# Designing a minibinder for a DUF6438 protein

The target is a DUF6438 domain-containing protein from Sphingomonadales bacteria, and the sequence used may represent just one domain. The site is built mostly from loops, with contributions from helix and strand.

Target sequence: MKIKNMIAVGLMALAGCAAQQDGLEPPRLPGDVIRFTAGRCFGACPTYTVQVSPDGSGLLEPERNTSVPGATRFTLTQAQYRRLVATLAPHRPAAGTTKTIAHGKNCERFATDMPGYVVEWTRPGQATTRLEYQSGCMDARYGRLRVAIAAVPRILDVEPMLNPKALTP

Starting binder, a 64-residue miniprotein: MDLKEEIRRIKKEYIYRFFMENPHLTTLKEIVRVFMKVFGLEEYDEEEVKRIFKEIGFLRFNYD

A model of the two together, with the target as the first chain:
């Protein structure tokens, strides 16, 4: 074996030692702060804003019909954050713009009295990217968006903080 | 009790839950069919339920 193989053996030993230092994580990639707002309906819908950062910090701010009395902090894994980003990415408007989907605006088929949702993507020094979706909009082209919106509380594990009992028979 | 009154007696929270649990249903026909199963209305005519959906004072649908 040449000197190269002895060097490779030494590197494997160092890698073994480094693997025992699980507290040292690689730098996190830059990412958006994502703010998700669930609006009122005609009924006892939970209304709230939840904000998550790429560093894994979360804040849920309740308004009505939730299971928590006030602002509640939580944490999420990088896998949860990346899953949220990937789930919402197909529906993100052009950077720095607002897209509104509501009765008479980008929507032809609708049902009244459904909750509205807002998604905001923010980075330091950049204009906010914003999606406003009235869930009463039933145009087929938004079926994937509606599935994505419904998934947000589950991806973030915040469903227990909402008031699911108000929605149970 | 007639069909319109029976639908109006369903608590709005249960109707909201129905839409949250079925976010992929987009046509009125699909919505009405699944709604009738969930709320035990299978003995009624789908077209009558669809008409009532267009006429009730909340959750008014503007399409077929």
């Amino acid at each position: 074996m040449k000197i190269k193989n002895m060097i490779a053996v030494g590197l494997m030993a160092l890698a073994g030692c480094a693997a025992q230092q699980d507290g040292l994580e690689p730098p996190r990639l830059p990412g958006d702060v994502i703010r998700f707002t669930a609006g009122r309906c005609f009924g006892a819908c939970p209304t709230y804003t939840v904000q998550v950062s790429p560093d894994g910090s979360g804040l849920l701010e309740p308004e009505r019909n939730t299971s928590v009395p006030g602002a509640t902090r939580f944490t999420l894994t990088q896998a949860q954050y990346r899953r949220l980003v990937a789930t919402l990415a197909p529906h993100r408007p052009a950077a720095g713009t607002t897209k509104t989907i509501a009765h008479g605006k980008n929507c032809e088929r609708f049902a009244t009295d459904m909750p509205g949702y807002v998604v905001e993507w923010t980075r330091p020094g950049q204009a906010t990217t914003r999606l406003e979706y009235q869930s009463g909009c039933m145009d087929a082209r938004y079926g994937r968006l509606r599935v994505a919106i419904a998934a947000v509380p589950r991806i973030l594990d915040v469903e227990p903080m909402l008031n699911p009992k108000a929605l149970t028979p | 009790m007639d069909l319109k009154e029976e639908i109006r007696r369903i608590k709005k929270e249960y109707i909201y839950r129905f839409f949250m649990e079925n976010p992929h249903l987009t046509t009125l026909k699909e919505i009405v069919r699944v709604f009738m199963k969930v709320f035990g209305l299978e003995e009624y005519d789908e077209e009558e339920v669809k008409r009532i959906f267009k006429e009730i004072g909340f959750l008014r649908f503007n399409y077929d």

All structures and binding outcomes here are computer predictions, not measurements. Each round mutates the working design, meaning the best binder so far, and is compared with it. We begin with a binder that the model cannot place reliably on the target.

## Round 1: p.Lys12Glu and p.Met20Gln

With p.Lys12Glu and p.Met20Gln in place, the target is predicted to be engaged far better than by the starting design. A well-defined complex appears, with both new residues in the binder's first helix. Glu12 forms a backbone-to-backbone hydrogen bond with target Ala44. Gln20 rests against target Ala150 and hydrogen-bonds to its backbone, which methionine, lacking an amide, is poorly equipped to do. The mutations arrive together, so neither can take sole credit, and both enter the working design.

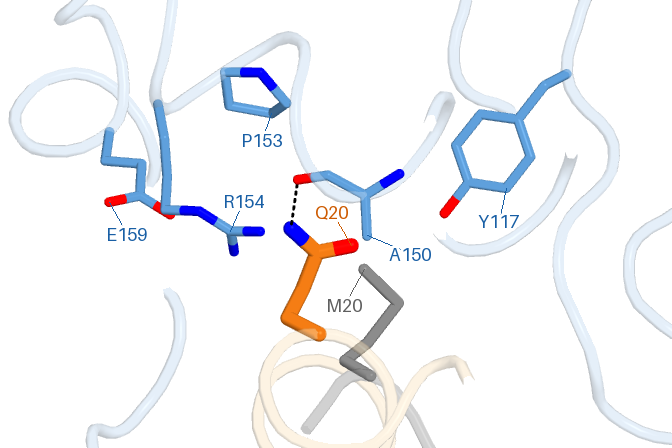
Close-up of p.Met20Gln, with the old side chain gray, the new one orange, and target residues, including Ala150 and Pro153, blue. Here and below, any dashes link polar atoms that lie close in one sampled model; the discussion ignores those that don't recur across predictions.

## Round 2: p.Arg17Glu

Consider p.Arg17Glu, also in the first helix. Relative to the working design, predicted affinity is raised. Binder Arg17 forms a salt bridge with target Glu159 and lies along target Lys165, Ala166 and Leu167. Glutamate keeps the packing on Lys165 and Leu167 but changes charge partner, pairing with Lys165 and also hydrogen-bonding to its backbone. The backbone of binder Glu13 gains a bond to that lysine too. An acid probably suits this spot because it helps fasten the helix to the target loop. The mutation is kept.

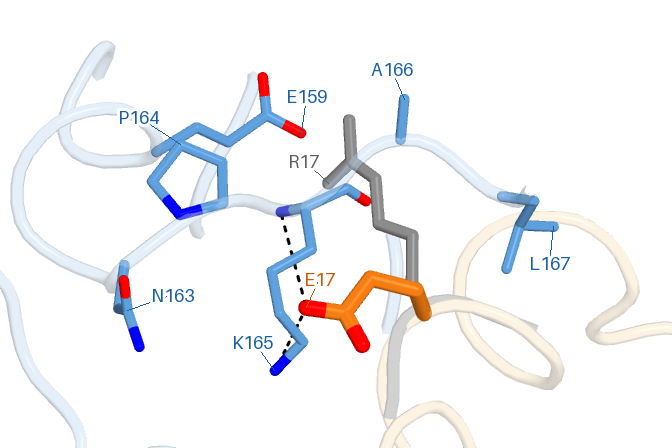
Position 17 in p.Arg17Glu, shown with target Glu159, Lys165, Ala166 and Leu167.

## Round 3: p.Thr27Asp and p.Tyr63Phe

Benchmarked against the working design, the variant with p.Thr27Asp and p.Tyr63Phe ranks far lower for predicted binding. Both positions lie in binder loops near target Arg109: Thr27 only grazes it, while Tyr63 packs against it and forms a hydrogen bond. Aspartate adds a negative charge, and phenylalanine removes a hydroxyl. The variant has no reliable placement, so we have no new contacts to assign blame with. Neither mutation is kept.

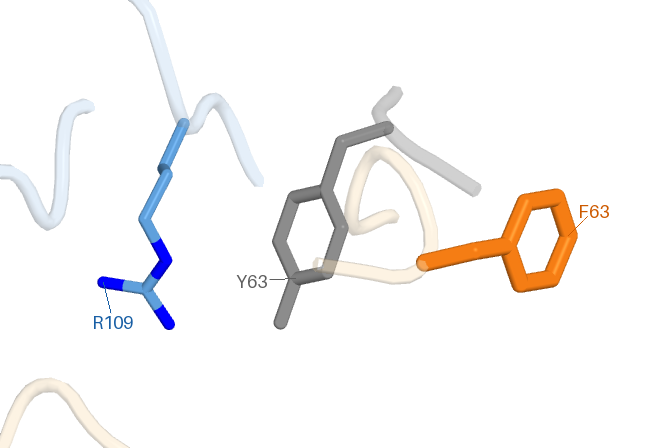
The p.Tyr63Phe site beside target Arg109, with the variant laid onto the earlier design's pose.

## Round 4: p.Thr27Glu and p.Phe61Leu

The variant with p.Thr27Glu and p.Phe61Leu, set against the working design, is a weaker predicted binder. Locally, it looks promising. Binder Glu27 reaches target Arg109 to form a salt bridge, and binder Leu61 keeps the phenylalanine's loop contacts with target Arg109, Ala111 and Met138 while adding Phe110. Elsewhere, however, the first helix loses a hydrogen bond to target Phe42 and some packing on target Lys165. A local gain can evidently come with distant losses. The pair is dropped.

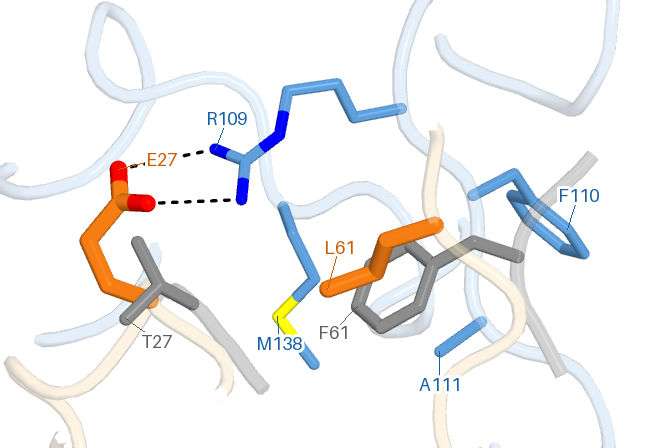
Close-up of p.Phe61Leu and p.Thr27Glu with target Arg109, Phe110, Ala111 and Met138.

## Round 5: p.Tyr63Phe

With p.Tyr63Phe alone in place, the target is predicted to be engaged about as well as by the working design. Binder Phe63 gives up the tyrosine's hydrogen bond and packing on target Arg109 and finds no lasting replacement, so those contacts seem dispensable. This points to Asp27, alone or in combination, as the problem in round 3. The working design retains tyrosine.

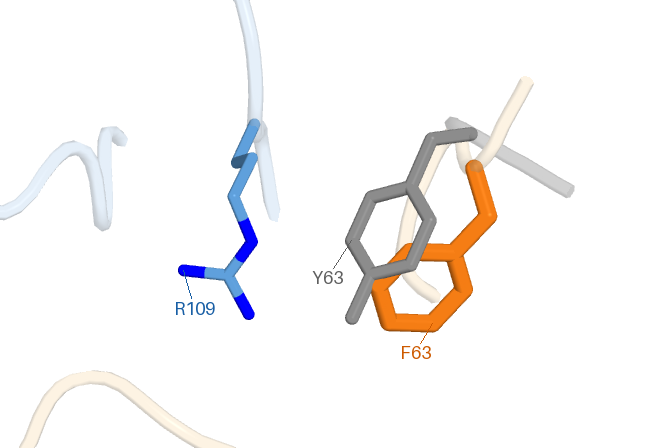
The p.Tyr63Phe mutation next to target Arg109.

## Round 6: p.Gln20Leu

Consider p.Gln20Leu. Relative to the working design, predicted affinity is sharply lowered. Binder Leu20 still touches target Ala150, but a hydrocarbon side chain cannot reproduce glutamine's hydrogen bond to that backbone. Binder Asn62 also loses a bond to target His103, and fresh packing on target Gly43 and Pro169 does not compensate. This single change suggests that the amide at position 20 is an important anchor, and glutamine stays.

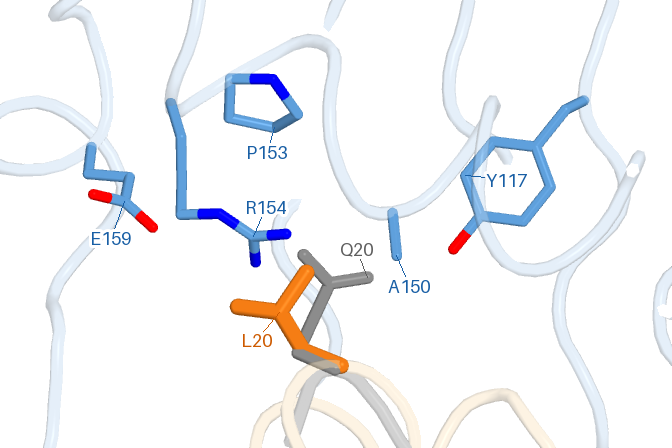
Position 20 in p.Gln20Leu, with target Tyr117, Ala150 and Pro153.

## Round 7: p.Gly40Tyr and p.Phe61Val

Benchmarked against the working design, the variant with p.Gly40Tyr and p.Phe61Val ranks much lower for predicted binding. It has no dependable pose. Binder Gly40, in a loop, only brushes target Pro169, and tyrosine there adds bulk while restricting the backbone. Valine at binder position 61 may be too short to span target Arg109, Ala111 and Met138 as phenylalanine does. Either could be responsible, and both are discarded.

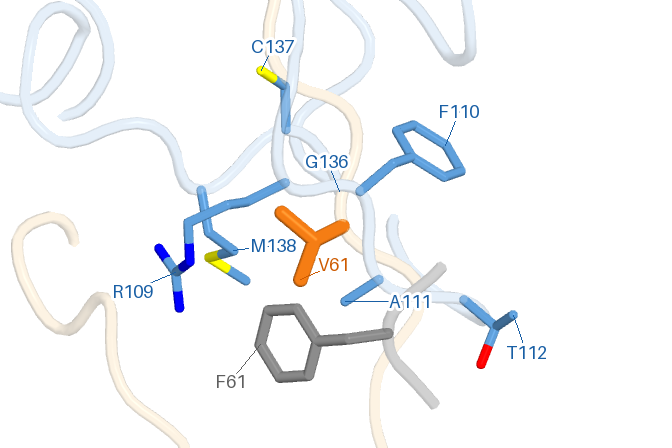
The p.Phe61Val site near target Arg109, Ala111 and Met138, with the variant laid onto the earlier design's pose.

## Round 8: p.Thr26Val and p.Phe61Gln

The variant with p.Thr26Val and p.Phe61Gln, set against the working design, is a far weaker predicted binder. Again, the model cannot settle on a complex. Binder loop residue Thr26 bonds through its backbone to target Arg109 and shares target Met138 with binder Phe61. Valine keeps threonine's shape without its hydroxyl, while glutamine brings a polar group to a largely nonpolar patch. The latter is a plausible but untested cause. Neither is retained.

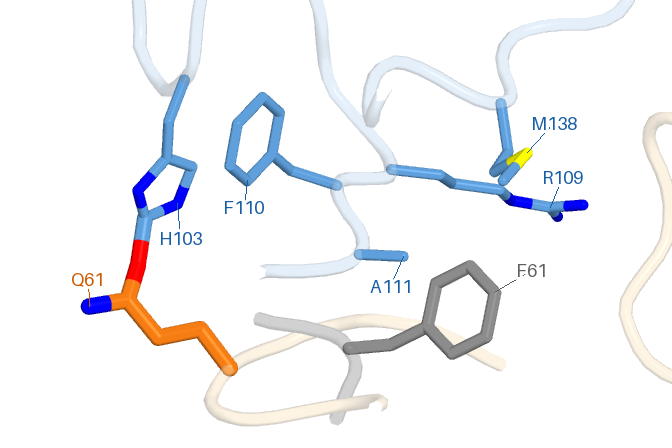
Close-up of p.Phe61Gln with target Arg109, Phe110, Ala111 and Met138.

## Round 9: p.Leu59Ile

With p.Leu59Ile in place, the target is predicted to be engaged less well than by the working design. In the binder's C-terminal loop, Leu59 packs on target Ala111 and Met114, whereas isoleucine reaches only Ala111. Nearby, binder Asn62 loses packing and a hydrogen bond with target Phe110. Isoleucine branches closer to the backbone, which may shift the whole segment even though the two residues are isomers. Leucine stays.

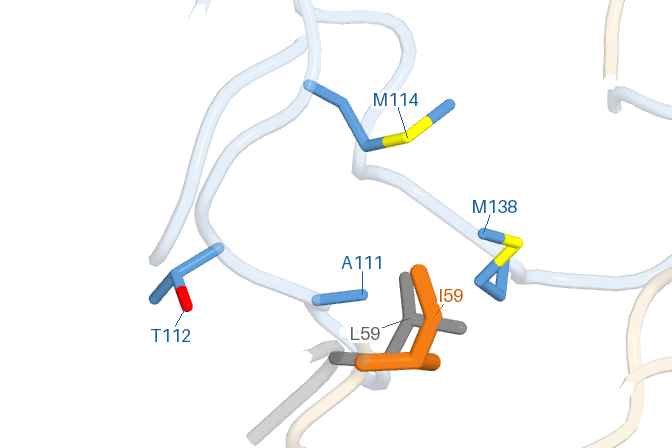
Position 59 in p.Leu59Ile, with target Ala111, Thr112 and Met114.

## Round 10: p.Gln20Leu and p.Tyr63Lys

Consider p.Gln20Leu together with p.Tyr63Lys. Relative to the working design, predicted affinity is lowered. Binder Leu20 again touches target Ala150 without a hydrogen bond. Binder Lys63 trades the tyrosine's contacts with target Arg109 for packing on target Glu108, and binder Leu59 and Asn62 gain hydrogen bonds along that target loop. The drop is milder than in round 6, so lysine may offset part of the cost. The pair is not kept.

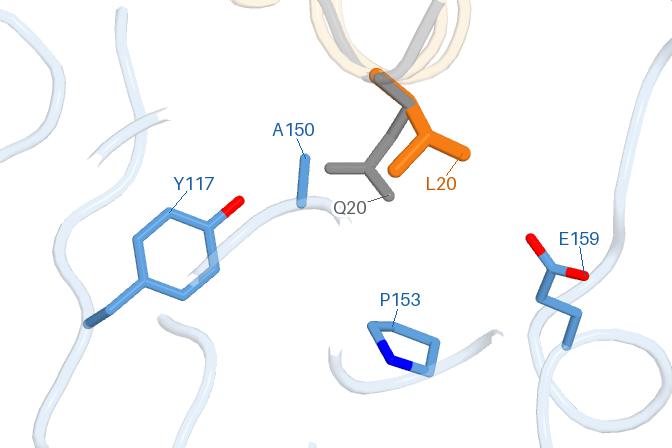
The p.Gln20Leu site with target Ala150, Pro153 and Glu159.

## Round 11: p.Phe39Tyr and p.Phe58Ile

Benchmarked against the working design, the variant with p.Phe39Tyr and p.Phe58Ile ranks far lower for predicted binding. No trustworthy pose remains. Phe39, in the binder's second helix, packs on target Leu167, where an added hydroxyl might be awkward to bury. Binder loop residue Phe58 scarcely meets target Thr112 and Asp113, although replacing its ring could alter the loop's shape. The effects cannot be separated, and both phenylalanines stay.

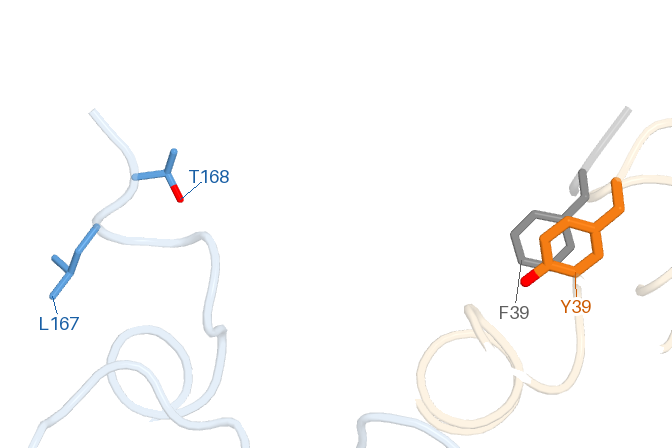
Close-up of p.Phe39Tyr beside target Leu167 and Thr168.

## Round 12: p.Ile15Gly and p.Arg60Ile

The variant with p.Ile15Gly and p.Arg60Ile, set against the working design, is a much weaker predicted binder. It too lacks a convincing placement. Binder Ile15 packs on target Asp113 and Met114; glycine removes that side chain and tends to destabilize helices. Binder Arg60 holds target Thr112 through its backbone, so any harm from isoleucine may be indirect, through loop geometry. Both mutations are set aside.

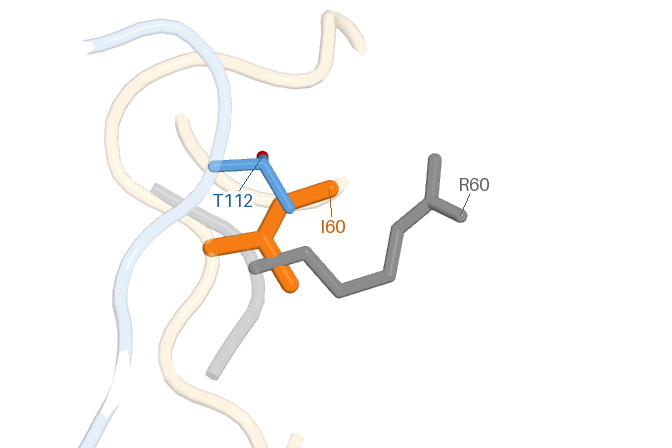
The p.Arg60Ile mutation next to target Thr112.

## Round 13: p.Ile56Glu and p.Tyr63Phe

With p.Ile56Glu and p.Tyr63Phe in place, the target is predicted to be engaged better than by the working design. Binder Phe63 now packs on target Arg109, Phe110 and Met138, a good setting for a nonpolar ring. Binder Glu12 and Phe58 gain packing on target Phe42, while binder Lys11 loses its salt bridge to target Asp113.

Since p.Tyr63Phe alone makes little difference, the gain appears to need Glu56. Yet neither isoleucine nor glutamate at this binder loop position touches the target consistently, so the contacts leave its role unexplained. Both mutations join the working design.

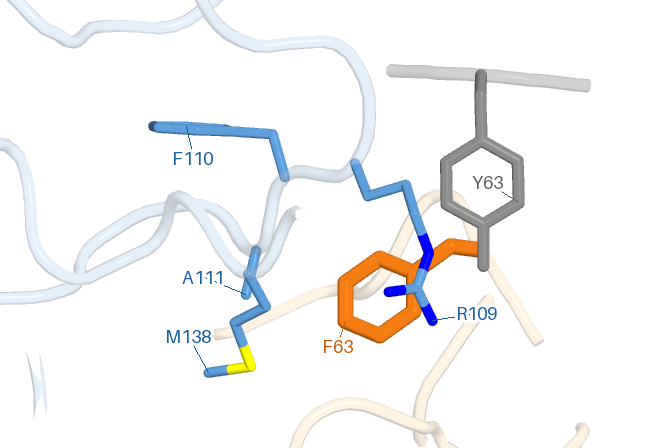
The p.Tyr63Phe site with target Arg109, Phe110 and Met138, with the earlier binder laid onto the variant's pose.

## Round 14: p.Phe61Leu and p.Asn62Arg

Consider p.Phe61Leu with p.Asn62Arg. Relative to the working design, predicted affinity is greatly lowered, and the pose becomes uncertain. Binder Phe61 covers target Ala111 and Met138, while binder Asn62 hydrogen-bonds to the backbone of target Glu108 and Phe110. A long, charged arginine is unlikely to copy that compact arrangement. Leu61 is compatible with a defined pose in round 4, which casts some suspicion on Arg62. Neither is kept.

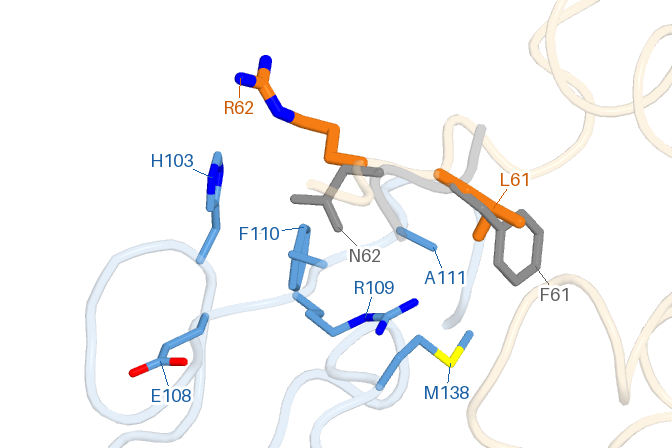
Close-up of p.Asn62Arg and p.Phe61Leu with target Glu108, Phe110, Ala111 and Met138.

## Round 15: p.Tyr14Trp and p.Pro23Met

Benchmarked against the working design, the variant with p.Tyr14Trp and p.Pro23Met ranks far lower for predicted binding. The model finds no secure placement. Binder Tyr14, in the first helix, leans on target Leu167, where tryptophan may be too large. Binder Pro23 packs on target Val147 and Ala150 and bonds through its backbone to target Arg146; methionine could loosen this loop. Either explanation is possible, and the working design stands.

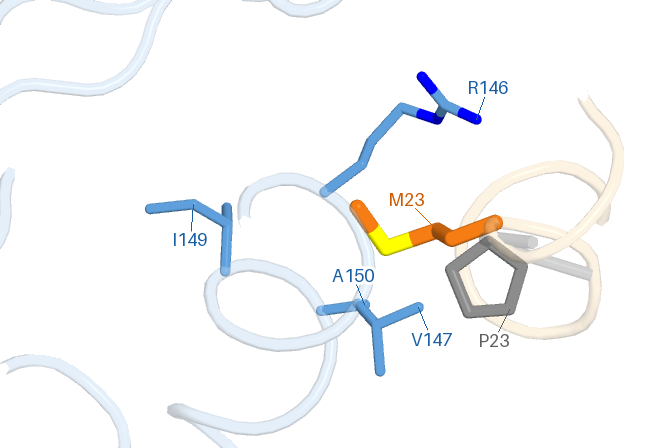
The p.Pro23Met site near target Arg146, Val147 and Ala150, with the variant laid onto the earlier design's pose.

## Round 16: p.Tyr16Phe and p.Gln20Leu

The variant with p.Tyr16Phe and p.Gln20Leu, set against the working design, is a far weaker predicted binder. In the binder's first helix, Phe16 preserves the tyrosine's packing on target Cys45 and Pro46 and adds Pro115. Binder Leu20 once more forfeits the hydrogen bond to target Ala150, and binder Glu13 loses its bond to target Lys165. Round 6 makes leucine the likelier cause. Both mutations are dropped.

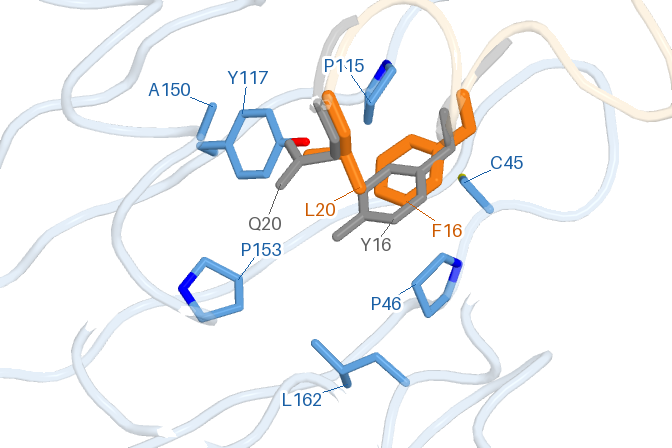
Close-up of p.Tyr16Phe and p.Gln20Leu with target Cys45, Pro46, Pro115 and Ala150.

## Round 17: p.Phe19Trp and p.Asn62Trp

With p.Phe19Trp and p.Asn62Trp in place, the target is predicted to be engaged far less well than by the working design. Trp19, in the binder's first helix, keeps the phenylalanine's contacts with target Met114 and Met138. Binder Trp62 loses all of the asparagine's hydrogen bonds to target Glu108 and Phe110 and instead packs on Met138, which binder Phe61 no longer touches. Those losses suggest position 62 is at fault, though it is not tested alone. Neither mutation is kept.

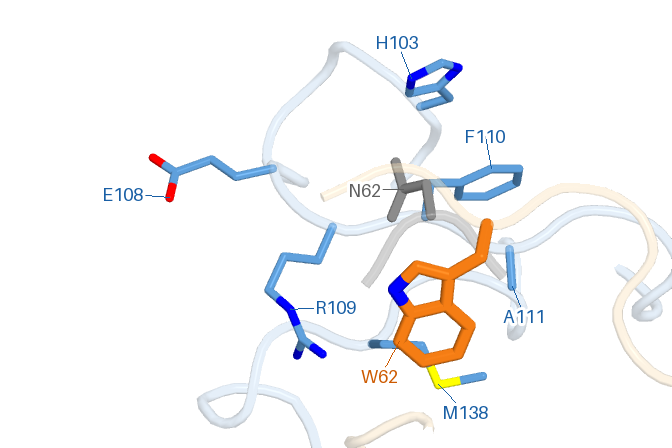
The p.Asn62Trp site with target Glu108, Phe110 and Met138.

## What this target wants from a binder

The best design comes from round 13 and carries p.Lys12Glu, p.Arg17Glu, p.Met20Gln, p.Ile56Glu and p.Tyr63Phe. It is predicted to bind far better than the start, with a confidently modelled interface.

Final sequence: MDLKEEIRRIKEEYIYEFFQENPHLTTLKEIVRVFMKVFGLEEYDEEEVKRIFKEEGFLRFNFD

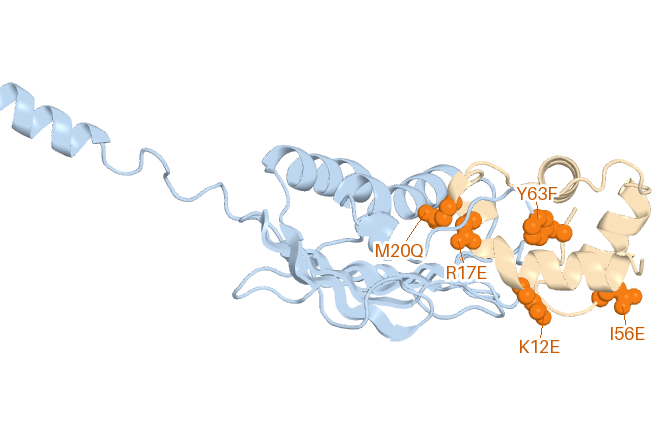
The whole final complex, with the target pale blue, the binder pale orange, and side chains that differ from the start as orange spheres.

The predictions favor a binder that combines hydrogen bonds to the target's backbone with well-fitted nonpolar packing. In the first helix, the clearest preferences are an amide at position 20 for target Ala150 and an acid at 17 beside target Lys165, where the final model retains the backbone bond but not the salt bridge. Binder Glu12 meets target Phe42 and Ala44. Aromatic binder residues supply much of the packing: Tyr16 on target Cys45 and Pro46, Phe19 on target Met114 and Met138, and Tyr14 and Phe39 on target Leu167.

The binder's C-terminal loop follows the target from Glu108 to Met114. Here the predictions favor leucine at 59, an intact backbone pairing at 60, phenylalanine at 61 and a small amide at 62, with Phe63 helpful when accompanied by Glu56.

The best-supported changes to avoid are leucine at binder position 20 and isoleucine at 59. Acids at 27, smaller or polar residues at 61, and bulky residues at 62 also accompany weaker predicted binding, but always alongside a second mutation, so treat them as cautions.